User: The target is a DUF3168 domain-containing protein from Pseudomonadota.

Target sequence: MSFETTAQQIVYYALNGNLSAPVYDDVAVLPDGQPMSGFPYVVIGNDTHRPFDTDDTVGSSSTVTIHVWSKYPGFKECKSIMGEIYDLLNRASLTKAGFNVVDCLWEYSDTSTDPDGETRHGVTRYRLTIQET

Starting minibinder: SSEEYYSVARDIYRTLRISGLPGYAEFEEMFEEFLEKHEDEGPSREDLEELLEEVKRRDKGYMSWAIRMLEYVLEND

The two are predicted to dock like this:
């Protein structure tokens, strides 16, 4: 039960205030679907969880998906922000009270252009190995 | 697992809604229907595979991010 929100919170606090763009978690953006700050912006998306118990510990193998949006022409800004996320998360020493974050590893990234022909969308996914203390 | 499949589908749905672009409208409806259908018992692997194939069938070059998300969870979770 405690793992349901833990991975997302770990990622949010590692990124919030540390990227070239504002970070939003699962909380709503503006009512019309626009981000509060405009572009670029980052949203923490879905998370998944499976048990990762050892002989002595209770743990989770959890994933967190992160979305980046940019209106800079081409993919330079989008990929730059995805690189900042990578630098902050991949093999990083992350913290959460009551938990030991054993590992946080990049799994995949992808980029595409939205139907408006101008908004760039990046998606990247990280896997966290988390143990209760 | 069916929880992981539902979670990915919900993230895609929310992403389509946040974007709010007309080109996403049919996919937003597709994912909304999927989530409503599977809210109680969660989707099976076959259910998610069918969703993936329908997205691929209708995609006009804008859904590669969602296709990647669906393919990854089917292959790894």

Expert: All structures and outcomes here are model-based predictions, untested by experiment.

User: How's binding affected by arginine in place of the binder's Leu21, phenylalanine in place of Tyr24, tryptophan in place of Arg68 and leucine in place of Tyr72?

Expert: Very negatively, the predictions say. Originally, loop residue Leu21 and Tyr24 in helix 2 meet the target's Asp114 and Pro115, while Arg68 and Tyr72 in helix 4 lie against its Tyr108. The variant cannot be placed reliably, and no single substitution can be blamed. The starting design remains our reference.

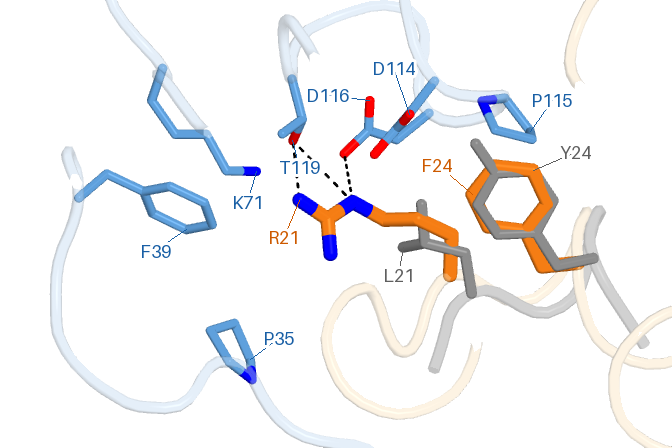
Arginine in place of Leu21 and phenylalanine in place of Tyr24 near target Asp114 and Pro115, with old side chains gray, new ones orange and target residues blue. Each close-up shows one of several predicted models, with close polar atoms joined by dashes; the text counts only contacts that most of the models share.

User: What verdict would you give valine in place of Met69, in helix 4?

Expert: Unfavourable; predicted binding drops sharply. Methionine rests on the target's His67 and Val123, whereas valine touches Tyr108 instead. The short, branched side chain probably cannot reach the original patch.

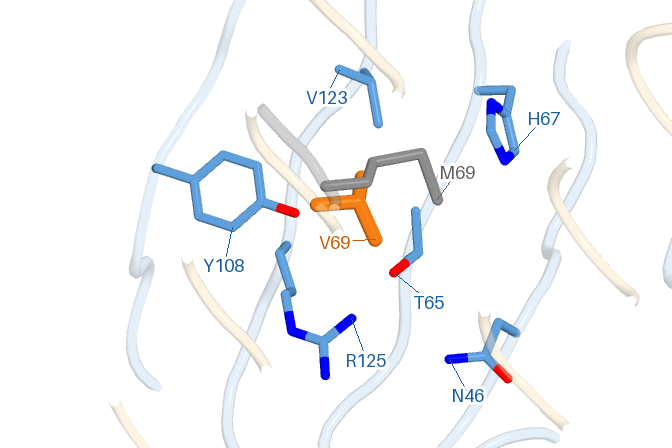
Valine in place of Met69, with target His67, Tyr108 and Val123.

User: Should I expect alanine in place of Arg14, aspartate in place of Ser19, phenylalanine in place of Tyr62 and threonine in place of Tyr72 to leave binding intact, or change it?

Expert: Expect a change, much for the worse. Ala14 in helix 1 loses the salt bridge to target Asp26, and Thr72 the hydrogen bond to target Glu107. In the binder's loops, Asp19 brings negative charge near target Asp114, while Phe62 leaves that residue but keeps Pro115. Any of these could contribute.

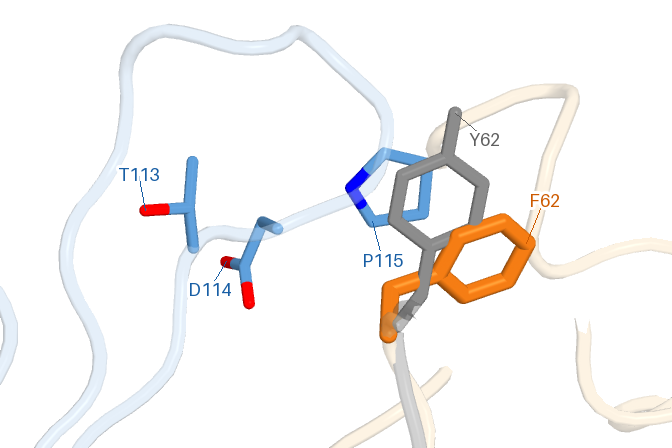
Phenylalanine in place of Tyr62, with target Asp114 and Pro115.

User: What would leucine in place of Asp11, in helix 1, do to binding strength, if anything?

Expert: It is predicted to weaken it greatly. Aspartate sits against the target's Gly45 and hydrogen-bonds to its His67 and the backbone of Asn46. Leucine's side chain cannot make those bonds, which may be why no dependable binding arrangement emerges.

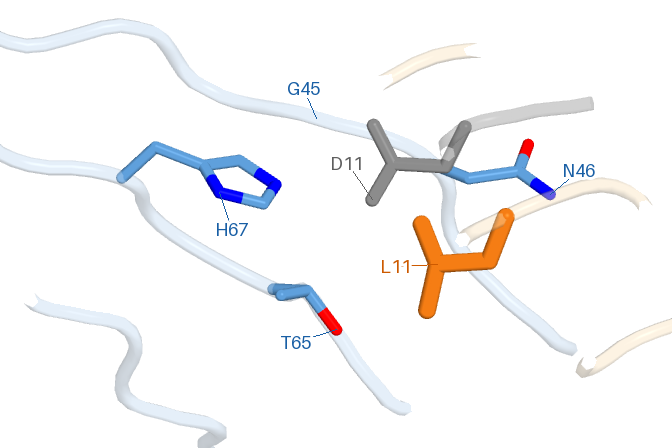
Leucine in place of Asp11, with target Gly45, Asn46 and His67.

User: Does the variant with glutamine in place of Arg14 lose affinity?

Expert: No, predicted affinity is about the same, and the reference stays. The salt bridge to target Asp26 gives way to a glancing contact with Asn46, suggesting that the bridge is dispensable.

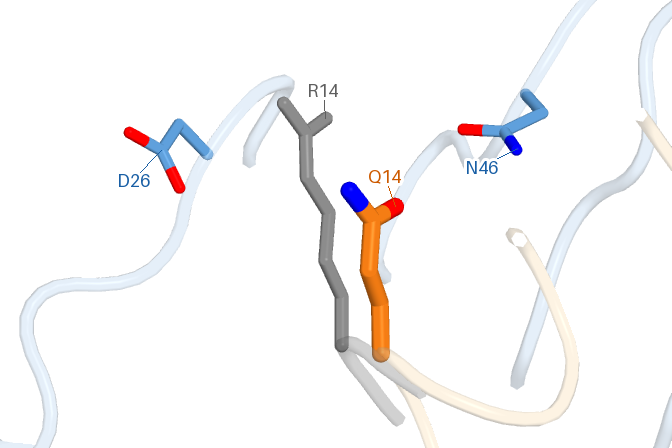
Glutamine in place of Arg14, with target Asp26 and Asn46.

User: Is a variant with histidine in place of Glu4, alanine in place of Asp11, asparagine in place of Arg68 and glutamine in place of Met69 worse at binding than the reference?

Expert: Yes, far worse as modelled, with no trustworthy placement. In the reference, Glu4 in helix 1 leans on target Thr48, Arg68 on Tyr108, and both Asp11 and Met69 on His67. Those last positions already look sensitive, but the effects cannot be separated here.

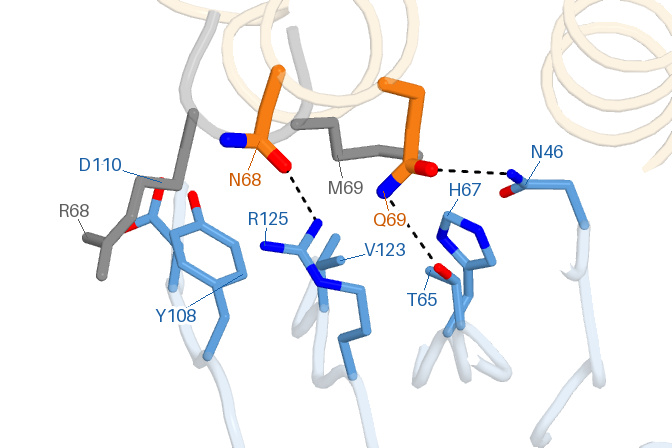
Glutamine in place of Met69 and asparagine in place of Arg68, with target His67, Tyr108 and Val123.

User: How's binding affected by glutamine in place of Asn76, at the end of helix 4?

Expert: Negatively, by prediction. Asparagine grazes the target's Arg50, and the longer glutamine also brushes Glu107 and Arg127. Binder Asp77 gains a salt bridge to Arg50, while binder Tyr62 slips off target Asp114. These shifts don't clearly explain the decline.

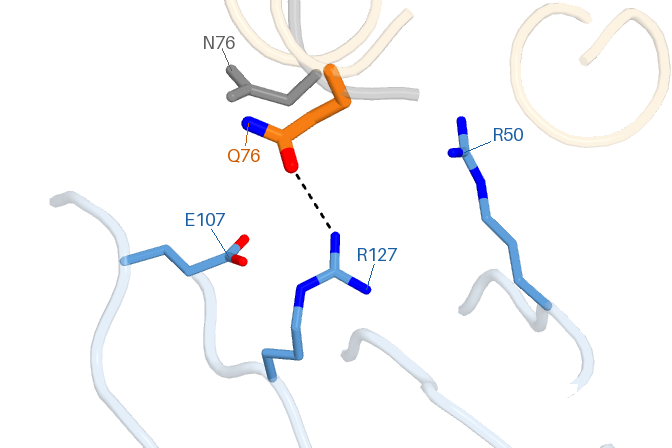
Glutamine in place of Asn76, with target Arg50, Glu107 and Arg127.

User: What's your verdict on valine in place of Arg68?

Expert: Favourable; computed binding goes up, and this becomes the reference. Valine keeps the contact with target Tyr108 and adds Asp110, which now hydrogen-bonds to the binder's Ser64 and Trp65 backbone. Trp65 also reaches target Val123. A shorter side chain may let helix 4 settle better, outweighing losses in helix 1, such as Ser7's hydrogen bond to the target's Asp47 backbone.

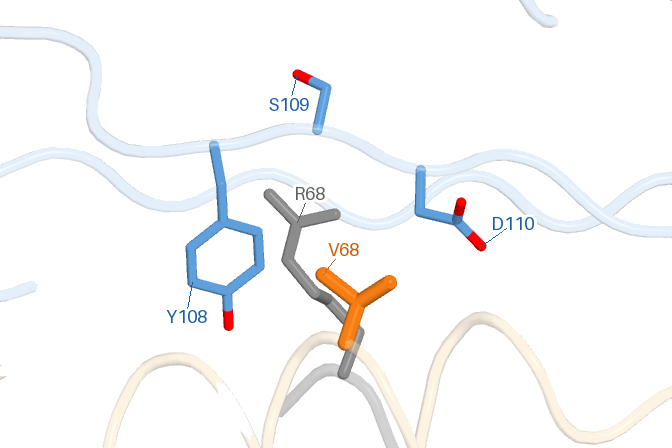
Valine in place of Arg68, with target Tyr108 and Asp110.

User: Should I expect histidine in place of Ser19, lysine in place of Val68, phenylalanine in place of Tyr72 and aspartate in place of Asn76 to change binding?

Expert: Yes, for the better in the predictions, and all four carry forward. Where serine only skimmed the target, His19 nestles against its Phe39, Tyr41 and Trp69 and hydrogen-bonds to Tyr41. Position 76, previously without steady contact, forms salt bridges to target Arg125 and Arg127 and a backbone hydrogen bond to Arg50, despite the like charge of Glu107 nearby. Lys68 retains valine's partners, while Phe72 keeps target Tyr108 but loses Glu107 and Arg125. The aromatic and charge pairings are plausible causes, though this variant isolates neither.

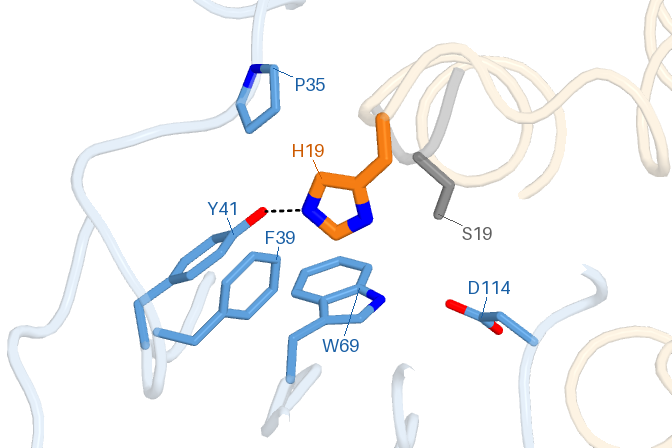
Histidine in place of Ser19, with target Phe39, Tyr41 and Trp69.

User: What would you expect asparagine in place of Ser7, in helix 1, to do to binding?

Expert: I'd expect it to weaken binding. Serine lightly touches target Asn46 and Asp47, asparagine only Asn46. Farther away, the binder's Ser64 and Trp65 lose their hydrogen bonds to target Asp110, so the larger residue may shift how the binder sits.

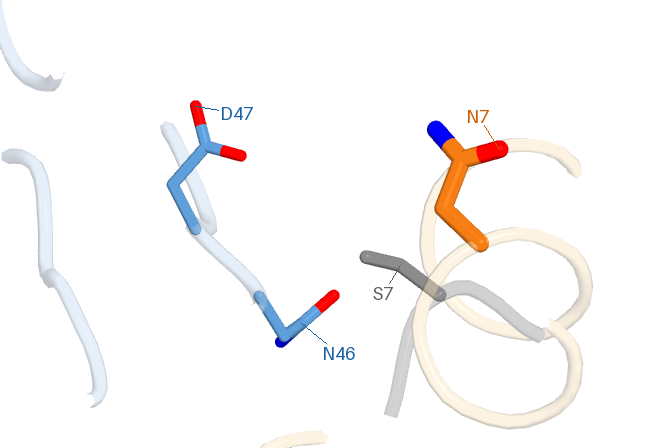
Asparagine in place of Ser7, with target Asn46 and Asp47.

User: Does the variant with phenylalanine in place of Ile18, also in helix 1, lose affinity?

Expert: Yes, much predicted affinity is lost. Isoleucine fits against target Leu30, Tyr41 and Trp69. Phenylalanine picks up Val27 and Gly33 but leaves Trp69, and binder His19 loses its packing against Tyr41. The ring is probably too bulky here.

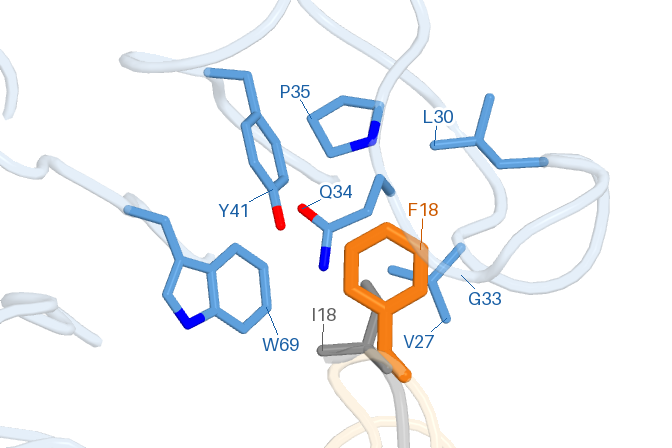
Phenylalanine in place of Ile18, with target Val27, Leu30, Tyr41 and Trp69.

User: Is the variant with methionine in place of Asp76 worse at binding than the reference?

Expert: Yes, it is predicted to be far worse, and its position on the target is uncertain. Uncharged methionine cannot replace the salt bridges to target Arg125 and Arg127. Since earlier designs manage with neutral asparagine, a greasy side chain may also be a poor match for this charged patch.

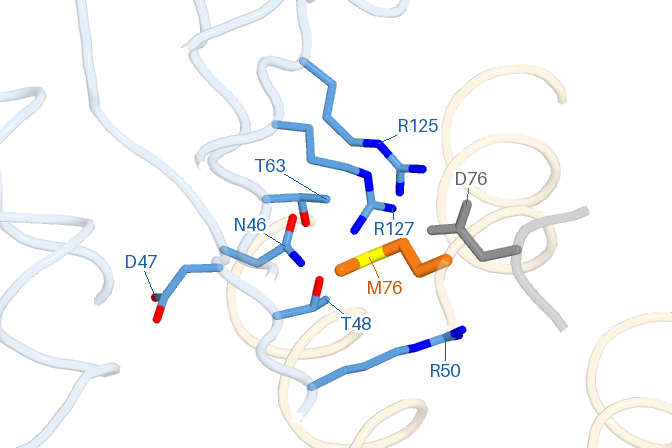
Methionine in place of Asp76, overlaid on the reference's pose near target Arg50, Arg125 and Arg127.

User: How's binding affected by histidine in place of Tyr24?

Expert: Very negatively, as computed. Tyrosine lies against target Asp114 and Pro115 and hydrogen-bonds to the aspartate. Histidine keeps only Pro115, probably because it lacks tyrosine's reach.

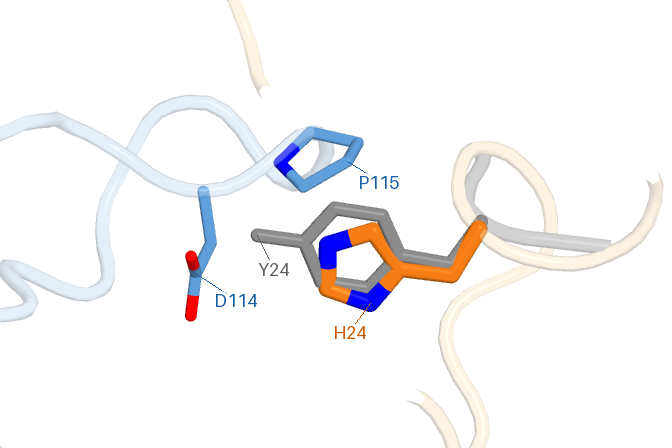
Histidine in place of Tyr24, with target Asp114 and Pro115.

User: What verdict would you give valine in place of Ile18?

Expert: Neutral; predicted binding is essentially flat, so isoleucine stays. Valine trades the target's Leu30 and Tyr41 for Val27 and Val29 but, unlike phenylalanine, holds on to Trp69. A compact, branched hydrophobic residue seems sufficient.

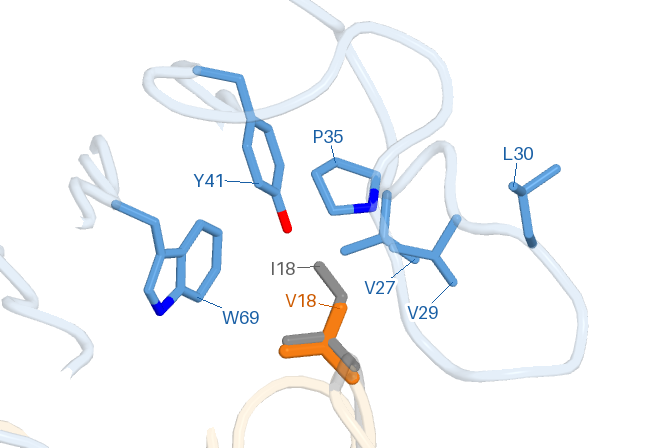
Valine in place of Ile18, with target Val27, Val29 and Trp69.

User: Should I expect serine in place of Thr15, in helix 1, to leave binding intact, or change it?

Expert: Expect a change for the better, making this the reference. Threonine contacts target His67 and Trp69. Serine keeps only Trp69, while binder Asp11 regains its packing against His67. Removing a methyl group may relieve crowding there.

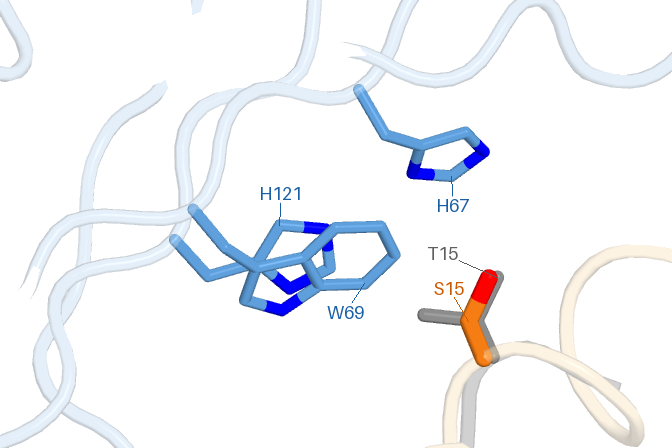
Serine in place of Thr15, with target His67 and Trp69.

User: What would glycine in place of Tyr62 do to binding strength, if anything?

Expert: Weaken it severely, according to the prediction, which finds no convincing complex. Glycine removes the ring resting on target Pro115 and may also loosen the binder's loop.

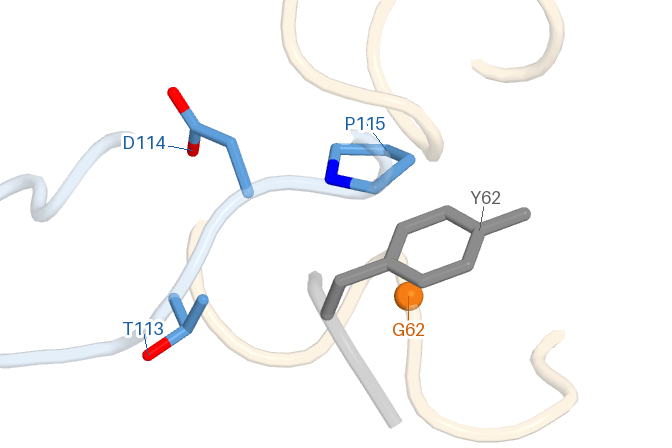
Glycine in place of Tyr62, overlaid on the reference's pose near target Asp114 and Pro115.

User: Which design comes out best overall?

Expert: The one carrying Ser15, His19, Lys68, Phe72 and Asp76, which is predicted to bind far better than the start, with a confidently modelled interface.

Its sequence: SSEEYYSVARDIYRSLRIHGLPGYAEFEEMFEEFLEKHEDEGPSREDLEELLEEVKRRDKGYMSWAIKMLEFVLEDD

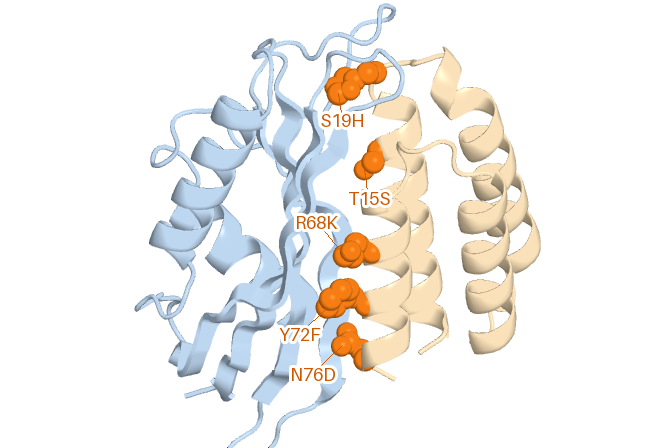
The final complex, with the target pale blue, the binder pale orange and side chains that differ from the start as orange spheres.

User: What does this target want from a binder?

Expert: Along the target's strands, the predictions favour a hydrogen-bonding aspartate at binder position 11 for Asn46 and His67, a small serine at 15, and methionine's long hydrophobic chain at 69 for His67 and Val123. The aromatic patch around target Trp69 suits isoleucine or valine at 18, and the target's Asp114 and Pro115 loop suits tyrosines at 24 and 62. Aspartate at 76 complements target Arg125 and Arg127. Near target Tyr108 and Asp110, valine at 68 is favoured over arginine. The binder's Lys68, His19 and Phe72 are supported only as part of a combination.

The predictions argue against extra bulk at binder positions 7 and 18, hydrophobic replacements for Asp11 or Asp76, and shorter side chains at 24, 62 or 69. Arg14's salt bridge, by contrast, appears optional.